# Mutating a minibinder against a Bacteroidota DUF4065 protein

The target, a DUF4065 domain-containing protein from Bacteroidota (possibly one domain of it): MLSASQVAEYLLGLSRPEVGDTISNLKLQKLLYYCQGLHLAMYGKPLFSEQIFAWNYGPVVAEVYSQYKHFGAKGIDVPDEINTSVFNDEQEELMNDVYELFGQFSALKLMEMTHEESPWRTTAQNSEITHDKMVDYFKTLLNTVDE

The starting design, a 94-residue minibinder: MEEESAKKQREYFRELVEAFRKFNEVLQRALEDDGEDFESRFSRLFKFAQKFGSFGSPPQKKLFLRFLDDYSDLSEGFDFSFIKDFLKESIDEQ

The predicted pose of the binder on its target:
Amino acid sequence: MLSASQVAEYLLGLSRPEVGDTISNLKLQKLLYYCQGLHLAMYGKPLFSEQIFAWNYGPVVAEVYSQYKHFGAKGIDVPDEINTSVFNDEQEELMNDVYELFGQFSALKLMEMTHEESPWRTTAQNSEITHDKMVDYFKTLLNTVDE
Amino acid sequence: MEEESAKKQREYFRELVEAFRKFNEVLQRALEDDGEDFESRFSRLFKFAQKFGSFGSPPQKKLFLRFLDDYSDLSEGFDFSFIKDFLKESIDEQ
């Protein structure tokens, strides 16, 4: 079982601050949420062990939020070294795909998106967003309309 | 047997990612192509949006709308309103 901090470091390693592609703490939390929800929908088990909570600004992994709080609203520095040996190919493929699909949106846009999605919308403020709610929503994102 | 279900879900996600990658490529060509008029560029974008609107789930269509909103802010003078309205109507039928 991975930690959310390990996933966060991988995601930060995908950013390219030199060309304006940065990840703020708020954006990182949304990307973690999408990684976890899609992993649950695809594989039936979590990607990382930490809980996700429905905060006012959207889904948050409190441990990672605290880890990067000192950056404020600024882009988080890319880690010097990222240990990718802890990930298998399926995990890396998932994280890369989540970044490609959702990483194009600003932190504010991602927050707005999560506010409209059932997992956050149906969870009481400051309560855990359950795995079942994430599975239910993300399976609908993965499925096409019947052809 | 559980591996087959996970493999199928992974394939669905990869198809979604690839569809958005292909759309982004079509959009970039339409915005950068000096040799074609507005109607030709709009027609290609609209045909792609029609296909996605016909087969996408409501969450996929909403994701596509959000993608278009970002490009509306970046593409000076290019109006995506008709494509966005088409997708919104398609979602409302759900």

The binder's first helix lies along a hydrophobic patch that includes the target's Met42, Leu101 and Leu142, bordered by acidic Asp97 and Glu100. Its third helix covers the target's Phe105, and the stretch just before that helix meets target residues 140 to 145.

All structures and binding outcomes here come from computation, not experiment. Each candidate carries the binder mutations in its heading and is compared with the baseline, the best design up to that point.

## Phenylalanine 13 to valine, arginine 66 to lysine

This candidate is predicted to impair binding, and no reliable complex emerges. In the baseline, the binder's Phe13 sits among the target's Leu38, Met42, Leu94, Val98, Leu101 and Leu142, while its Arg66 pairs with target Glu116 and Glu117. Lysine keeps the charge, but valine is much smaller than phenylalanine, so an underfilled pocket is the likelier cause.

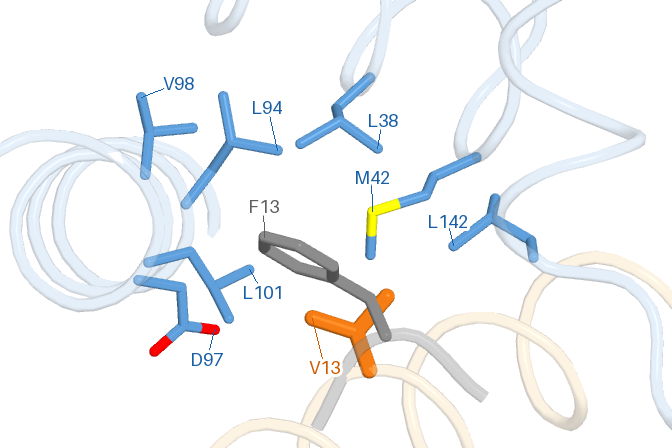
Phenylalanine 13 to valine, with the old side chain in gray, the new in orange and target residues, including Met42, Val98 and Leu101, in blue. Dashes in these pictures mark polar contacts in a single prediction; the discussion ignores those that don't recur across predictions.

## Valine 17 to alanine, leucine 63 to alanine

The pair is predicted to impair binding, leaving the binder's placement uncertain. Its Val17 normally rests on the target's Asp97, Glu100 and Leu101, and its Leu63 on Leu101, Phe102 and Phe105. Two alanines probably strip too much nonpolar cover from both sides of Leu101.

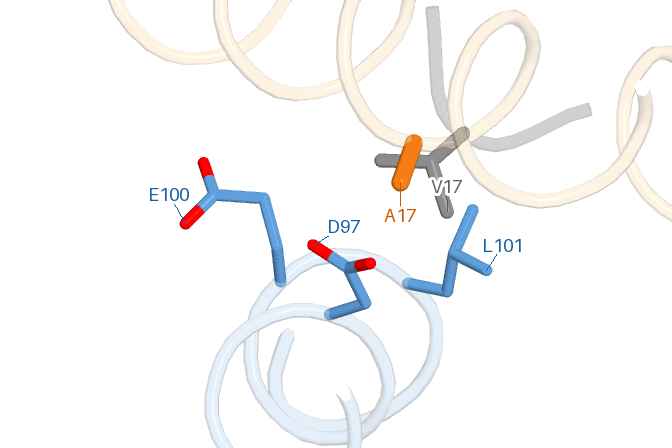
Valine 17 to alanine, beside target Asp97, Glu100 and Leu101.

## Glutamine 9 to proline, leucine 63 to valine

Predicted binding is about unchanged, so the starting design stays. Proline keeps glutamine's contacts with the target's Met42 and Leu142. Valine holds on to target Phe105 but falls short of Leu101 and Phe102. Meanwhile the binder's Arg10 gains a salt bridge to target Asp97, so gains and losses may cancel.

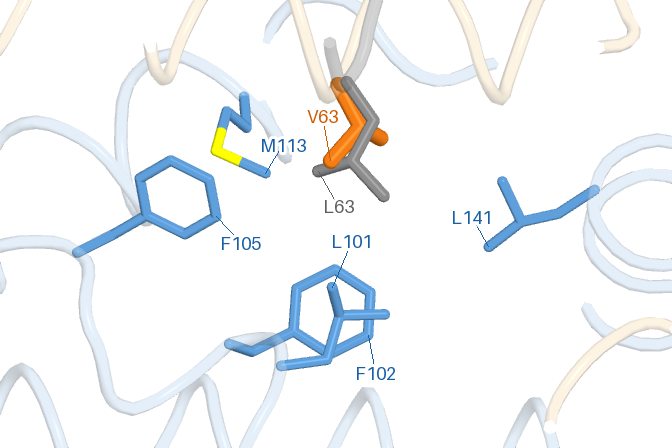
Leucine 63 to valine, near target Leu101, Phe102 and Phe105.

## Phenylalanine 20 to tyrosine, leucine 63 to valine

Together these are predicted to impair binding, with no dependable pose. Since Val63 is tolerated in the previous candidate, albeit with a different partner, suspicion falls on tyrosine. The binder's Phe20 leans on target Leu101, a nonpolar neighbor that offers a hydroxyl nothing to bond with.

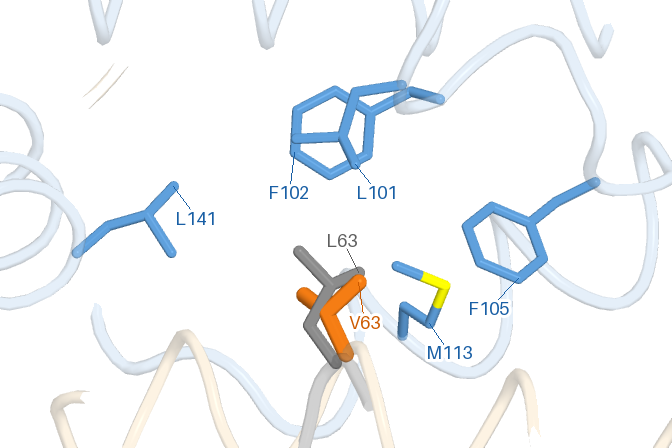
Leucine 63 to valine, with target Leu101, Phe102, Phe105 and Met113.

## Phenylalanine 13 to asparagine, aspartate 70 to asparagine

These mutations are predicted to impair binding, and the binder cannot be placed with confidence. Its Asp70 lies against target Phe105, where asparagine would occupy similar space. At binder position 13, however, asparagine brings a small polar amide to a greasy pocket, plausibly the greater cost.

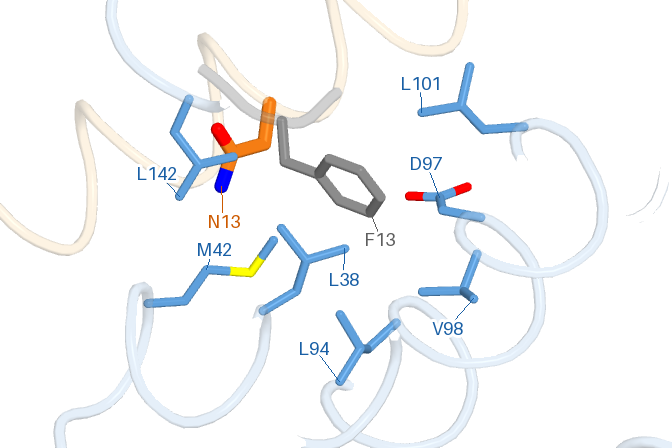
Phenylalanine 13 to asparagine, overlaid on the earlier design's pose among target Leu38, Met42 and Leu101.

## Tyrosine 12 to arginine, leucine 74 to arginine

This candidate is predicted to improve binding greatly and becomes the baseline. The binder's Arg12 preserves tyrosine's packing on target Leu142 and adds a hydrogen bond to Asn143. Arg74 only grazes target Gln104, where leucine had no lasting contact. Added positive charge may suit this acidic target, but neither arginine can be credited alone.

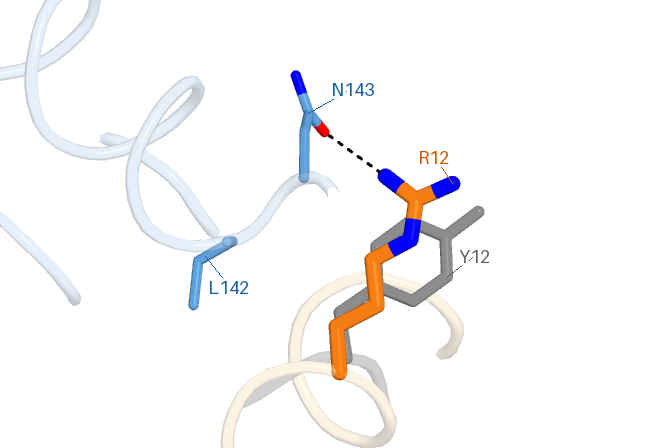
Tyrosine 12 to arginine, next to target Leu142 and Asn143.

## Phenylalanine 13 to tyrosine, glutamine 60 to leucine

Here the mutations are predicted to impair binding severely, and no convincing complex forms. Tyrosine would push a hydroxyl into the hydrophobic pocket around the binder's Phe13. Leucine cannot make the hydrogen bonds that its Gln60 forms with the target backbone at Leu141 and Asn143. Either could be responsible.

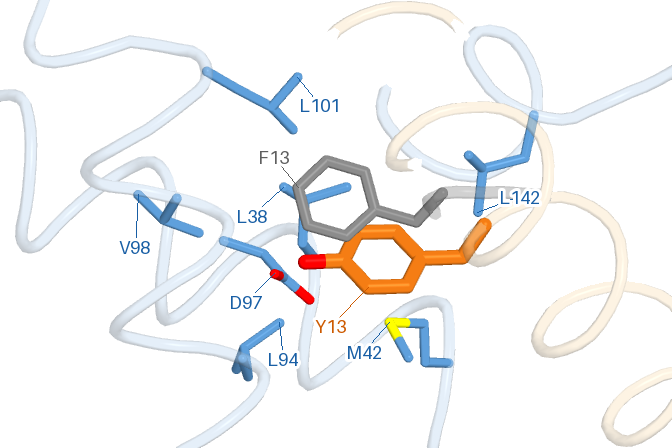
Phenylalanine 13 to tyrosine, among target Leu38, Leu94, Val98 and Leu101.

## Phenylalanine 13 to leucine, arginine 66 to glutamine

Predicted binding holds roughly level, and neither mutation is kept. The binder's Leu13 touches target Met42, Asp97 and Leu142 but loses Leu38, Leu94, Val98 and Leu101. Gln66 trades a salt bridge with target Glu116 for hydrogen bonds to Glu116 and Lys109, and the binder's Lys62 takes over the bridge. A fairly large, nonpolar side chain seems adequate at position 13 in this setting.

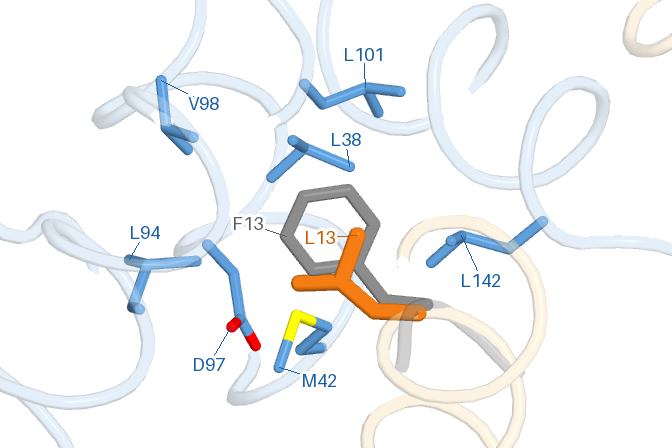
Phenylalanine 13 to leucine, with target Met42, Asp97 and Leu142 among the surrounding residues.

## Glutamine 9 to proline, glycine 56 to alanine

The combination is predicted to improve binding, and both mutations join the baseline. The contacts do not explain why: the binder's Pro9 keeps target Met42 but loses Leu142, and Ala56, like glycine, just brushes Val145. Both restrict backbone motion, which might help hold the binder in shape.

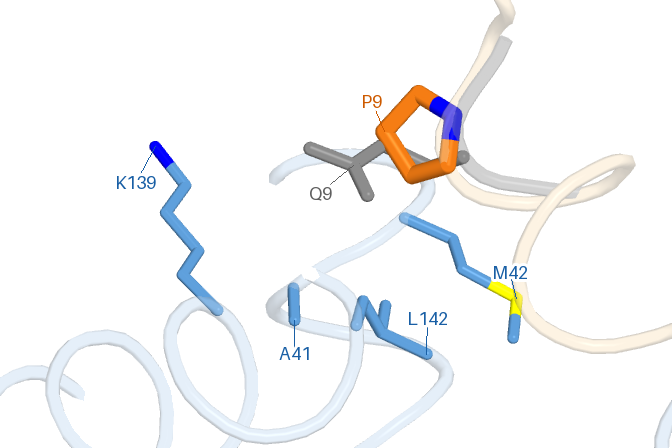
Glutamine 9 to proline, near target Met42 and Leu142.

## Arginine 12 to tyrosine, asparagine 24 to leucine

Little change in binding is predicted, and the baseline stands. Binder position 12 gives up the salt bridge it makes in this baseline with target Glu147, and instead lies along Leu142, Asn143 and Thr144. Position 24 swaps a hydrogen bond to target Gln104 for packing. Nonpolar contact apparently can stand in for polar bonds here.

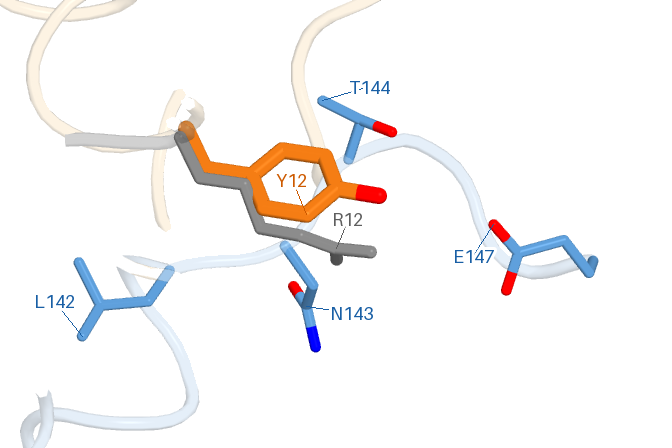
Arginine 12 to tyrosine, alongside target Leu142, Asn143, Thr144 and Glu147.

## Arginine 21 to lysine, phenylalanine 67 to tyrosine

This pair leaves predicted binding about where it was and is set aside. The binder's Tyr67 keeps the ring against target Gln104 and Phe105 and adds a hydrogen bond to Gln104. Lys21 touches target Glu100 without arginine's salt bridge, perhaps offsetting that gain.

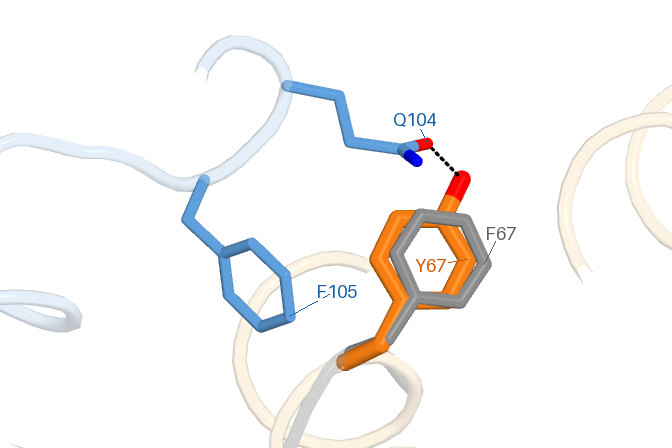
Phenylalanine 67 to tyrosine, against target Gln104 and Phe105.

## Leucine 16 to valine, asparagine 24 to aspartate

These small changes are predicted to impair binding sharply. The binder's shorter Val16 hardly reaches target Leu101, and Asp24 loses the hydrogen bond to Gln104. The previous loss of that bond, with Leu24, is tolerated, so thinner packing or a new negative charge near the target's acidic edge is a better explanation.

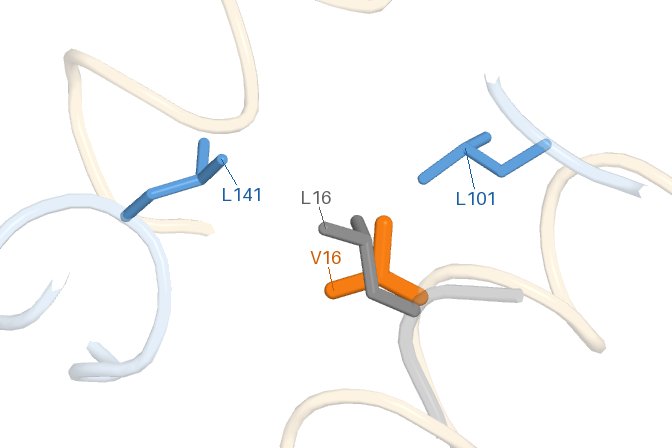
Leucine 16 to valine, near target Leu101 and Leu141.

## Aspartate 73 to glutamate, glutamine 94 to serine

The predicted effect on binding is negligible, so the baseline remains. The binder's longer Glu73 reaches a salt bridge with target Lys109, while Ser94 drops a faint contact with Val145. The bridge from binder Arg12 to target Glu147 also disappears, which may make this an even trade.

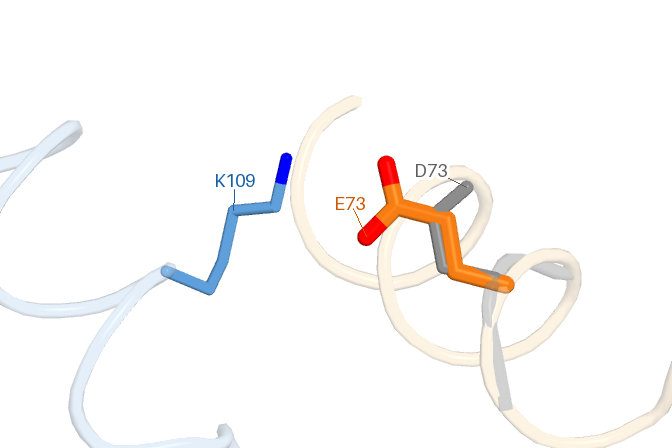
Aspartate 73 to glutamate, beside target Lys109.

## Arginine 12 to proline, valine 17 to glycine

This candidate is predicted to impair binding heavily. The binder's Pro12 loses the bridge to target Glu147 and only skims Leu142, while Gly17 has no side chain to cover Asp97, Glu100 and Leu101. Proline and glycine also tend to destabilize the middle of a helix, probably compounding the lost packing.

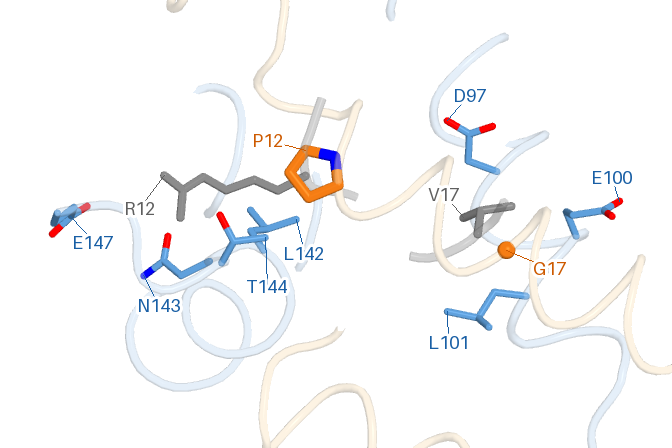
Valine 17 to glycine and arginine 12 to proline, with target Glu100, Leu101, Leu142 and Glu147.

## Serine 57 to aspartate, proline 59 to serine

The two are predicted to impair binding. The binder's Asp57 loses serine's hydrogen bond to the backbone of target Asn143, although Ser59 gains one to the backbone of Thr140. The backbone pairing of binder Phe55 with target Val145 also breaks, suggesting that the loop no longer lines up well.

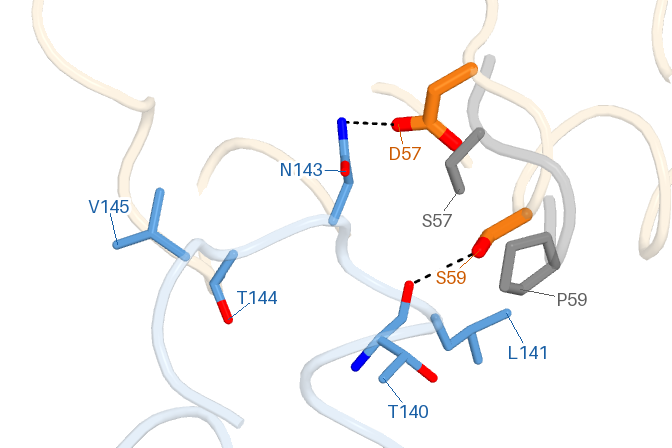
Serine 57 to aspartate and proline 59 to serine, along target Thr140, Leu141, Asn143 and Val145.

## Arginine 21 to alanine, phenylalanine 67 to tyrosine

This pairing is predicted to improve binding and is adopted as the baseline. The binder's Tyr67 again hydrogen-bonds to target Gln104, while Ala21 gives up the salt bridge and scarcely meets Glu100. The earlier Tyr67 candidate differs only in having Lys21, so alanine is preferred to lysine here. Contacts offer no clear reason, though alanine's liking for helices may contribute.

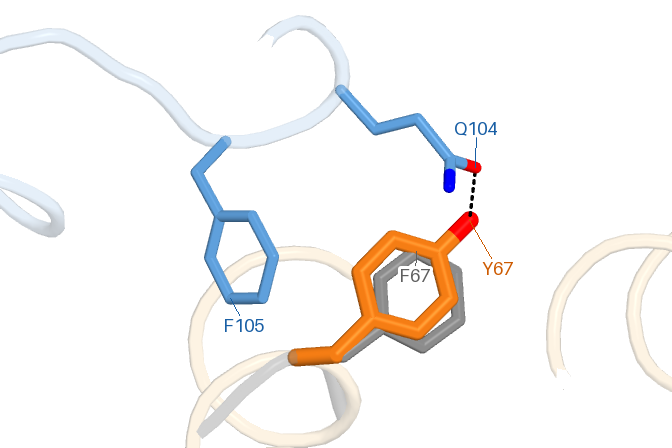
Phenylalanine 67 to tyrosine, beside target Gln104 and Phe105.

## Leucine 16 to tyrosine, asparagine 24 to histidine

The mutations are predicted to impair binding drastically, with no trustworthy pose, and are dropped. In the baseline, the binder's Leu16 fits against target Leu101 and its Asn24 bonds to Gln104. Two bulkier rings may crowd these spots, though their effects cannot be separated.

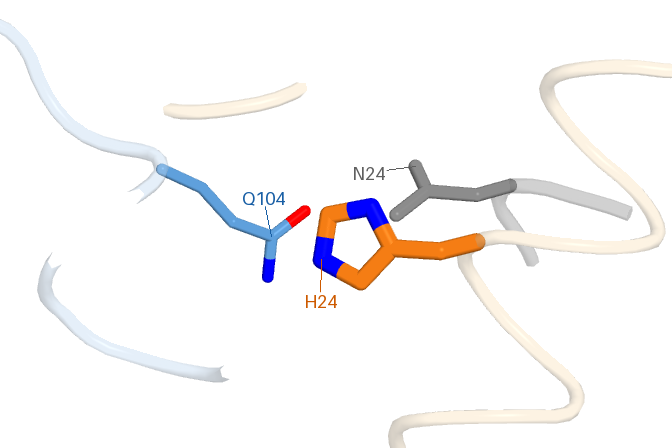
Asparagine 24 to histidine, overlaid on the earlier design's pose next to target Gln104.

## What this target wants from a binder

The best design overall: MEEESAKKPRERFRELVEAFAKFNEVLQRALEDDGEDFESRFSRLFKFAQKFGSFASPPQKKLFLRYLDDYSDRSEGFDFSFIKDFLKESIDEQ

It carries Pro9, Arg12, Ala21, Ala56, Tyr67 and Arg74, has a confidently modelled interface, and is predicted to bind far better than the starting design.

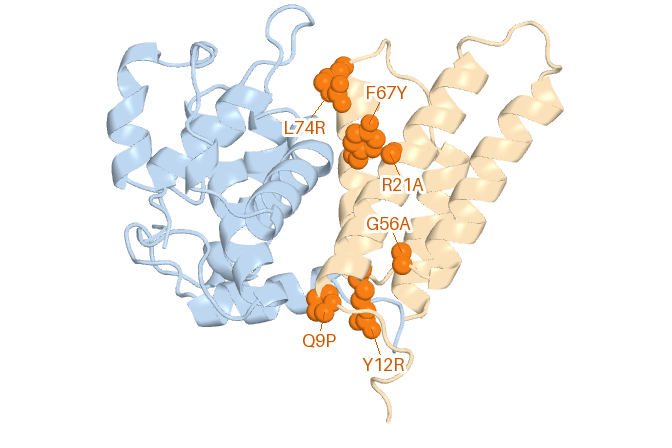
The final complex, with the target in pale blue, the binder in pale orange and side chains that differ from the start as orange spheres.

The predictions favor a hydrophobic center. Binder position 13 suits phenylalanine, or possibly leucine, in the pocket by target Met42 and Val98. The binder's Leu16, Val17 and Phe20 cover target Leu101, and its Leu63 meets Phe102 and Phe105.

Around that center, they favor polar groups with partners. The binder's Arg10 and Arg14 face target Asp97, Arg66 faces Glu116, and Tyr67 bonds to Gln104. Arg12 lies on target Leu142, while Phe55, Ser57 and Gln60 hydrogen-bond to the target backbone from Leu141 to Val145. Binder position 21 can be small.

Because mutations come in pairs, the cautions are inferences. The predictions argue against small or polar residues at binder position 13, resizing Leu16, shrinking Val17, adding a hydroxyl at position 20, placing helix breakers at 12 and 17, and disturbing the backbone hydrogen bonds around Ser57.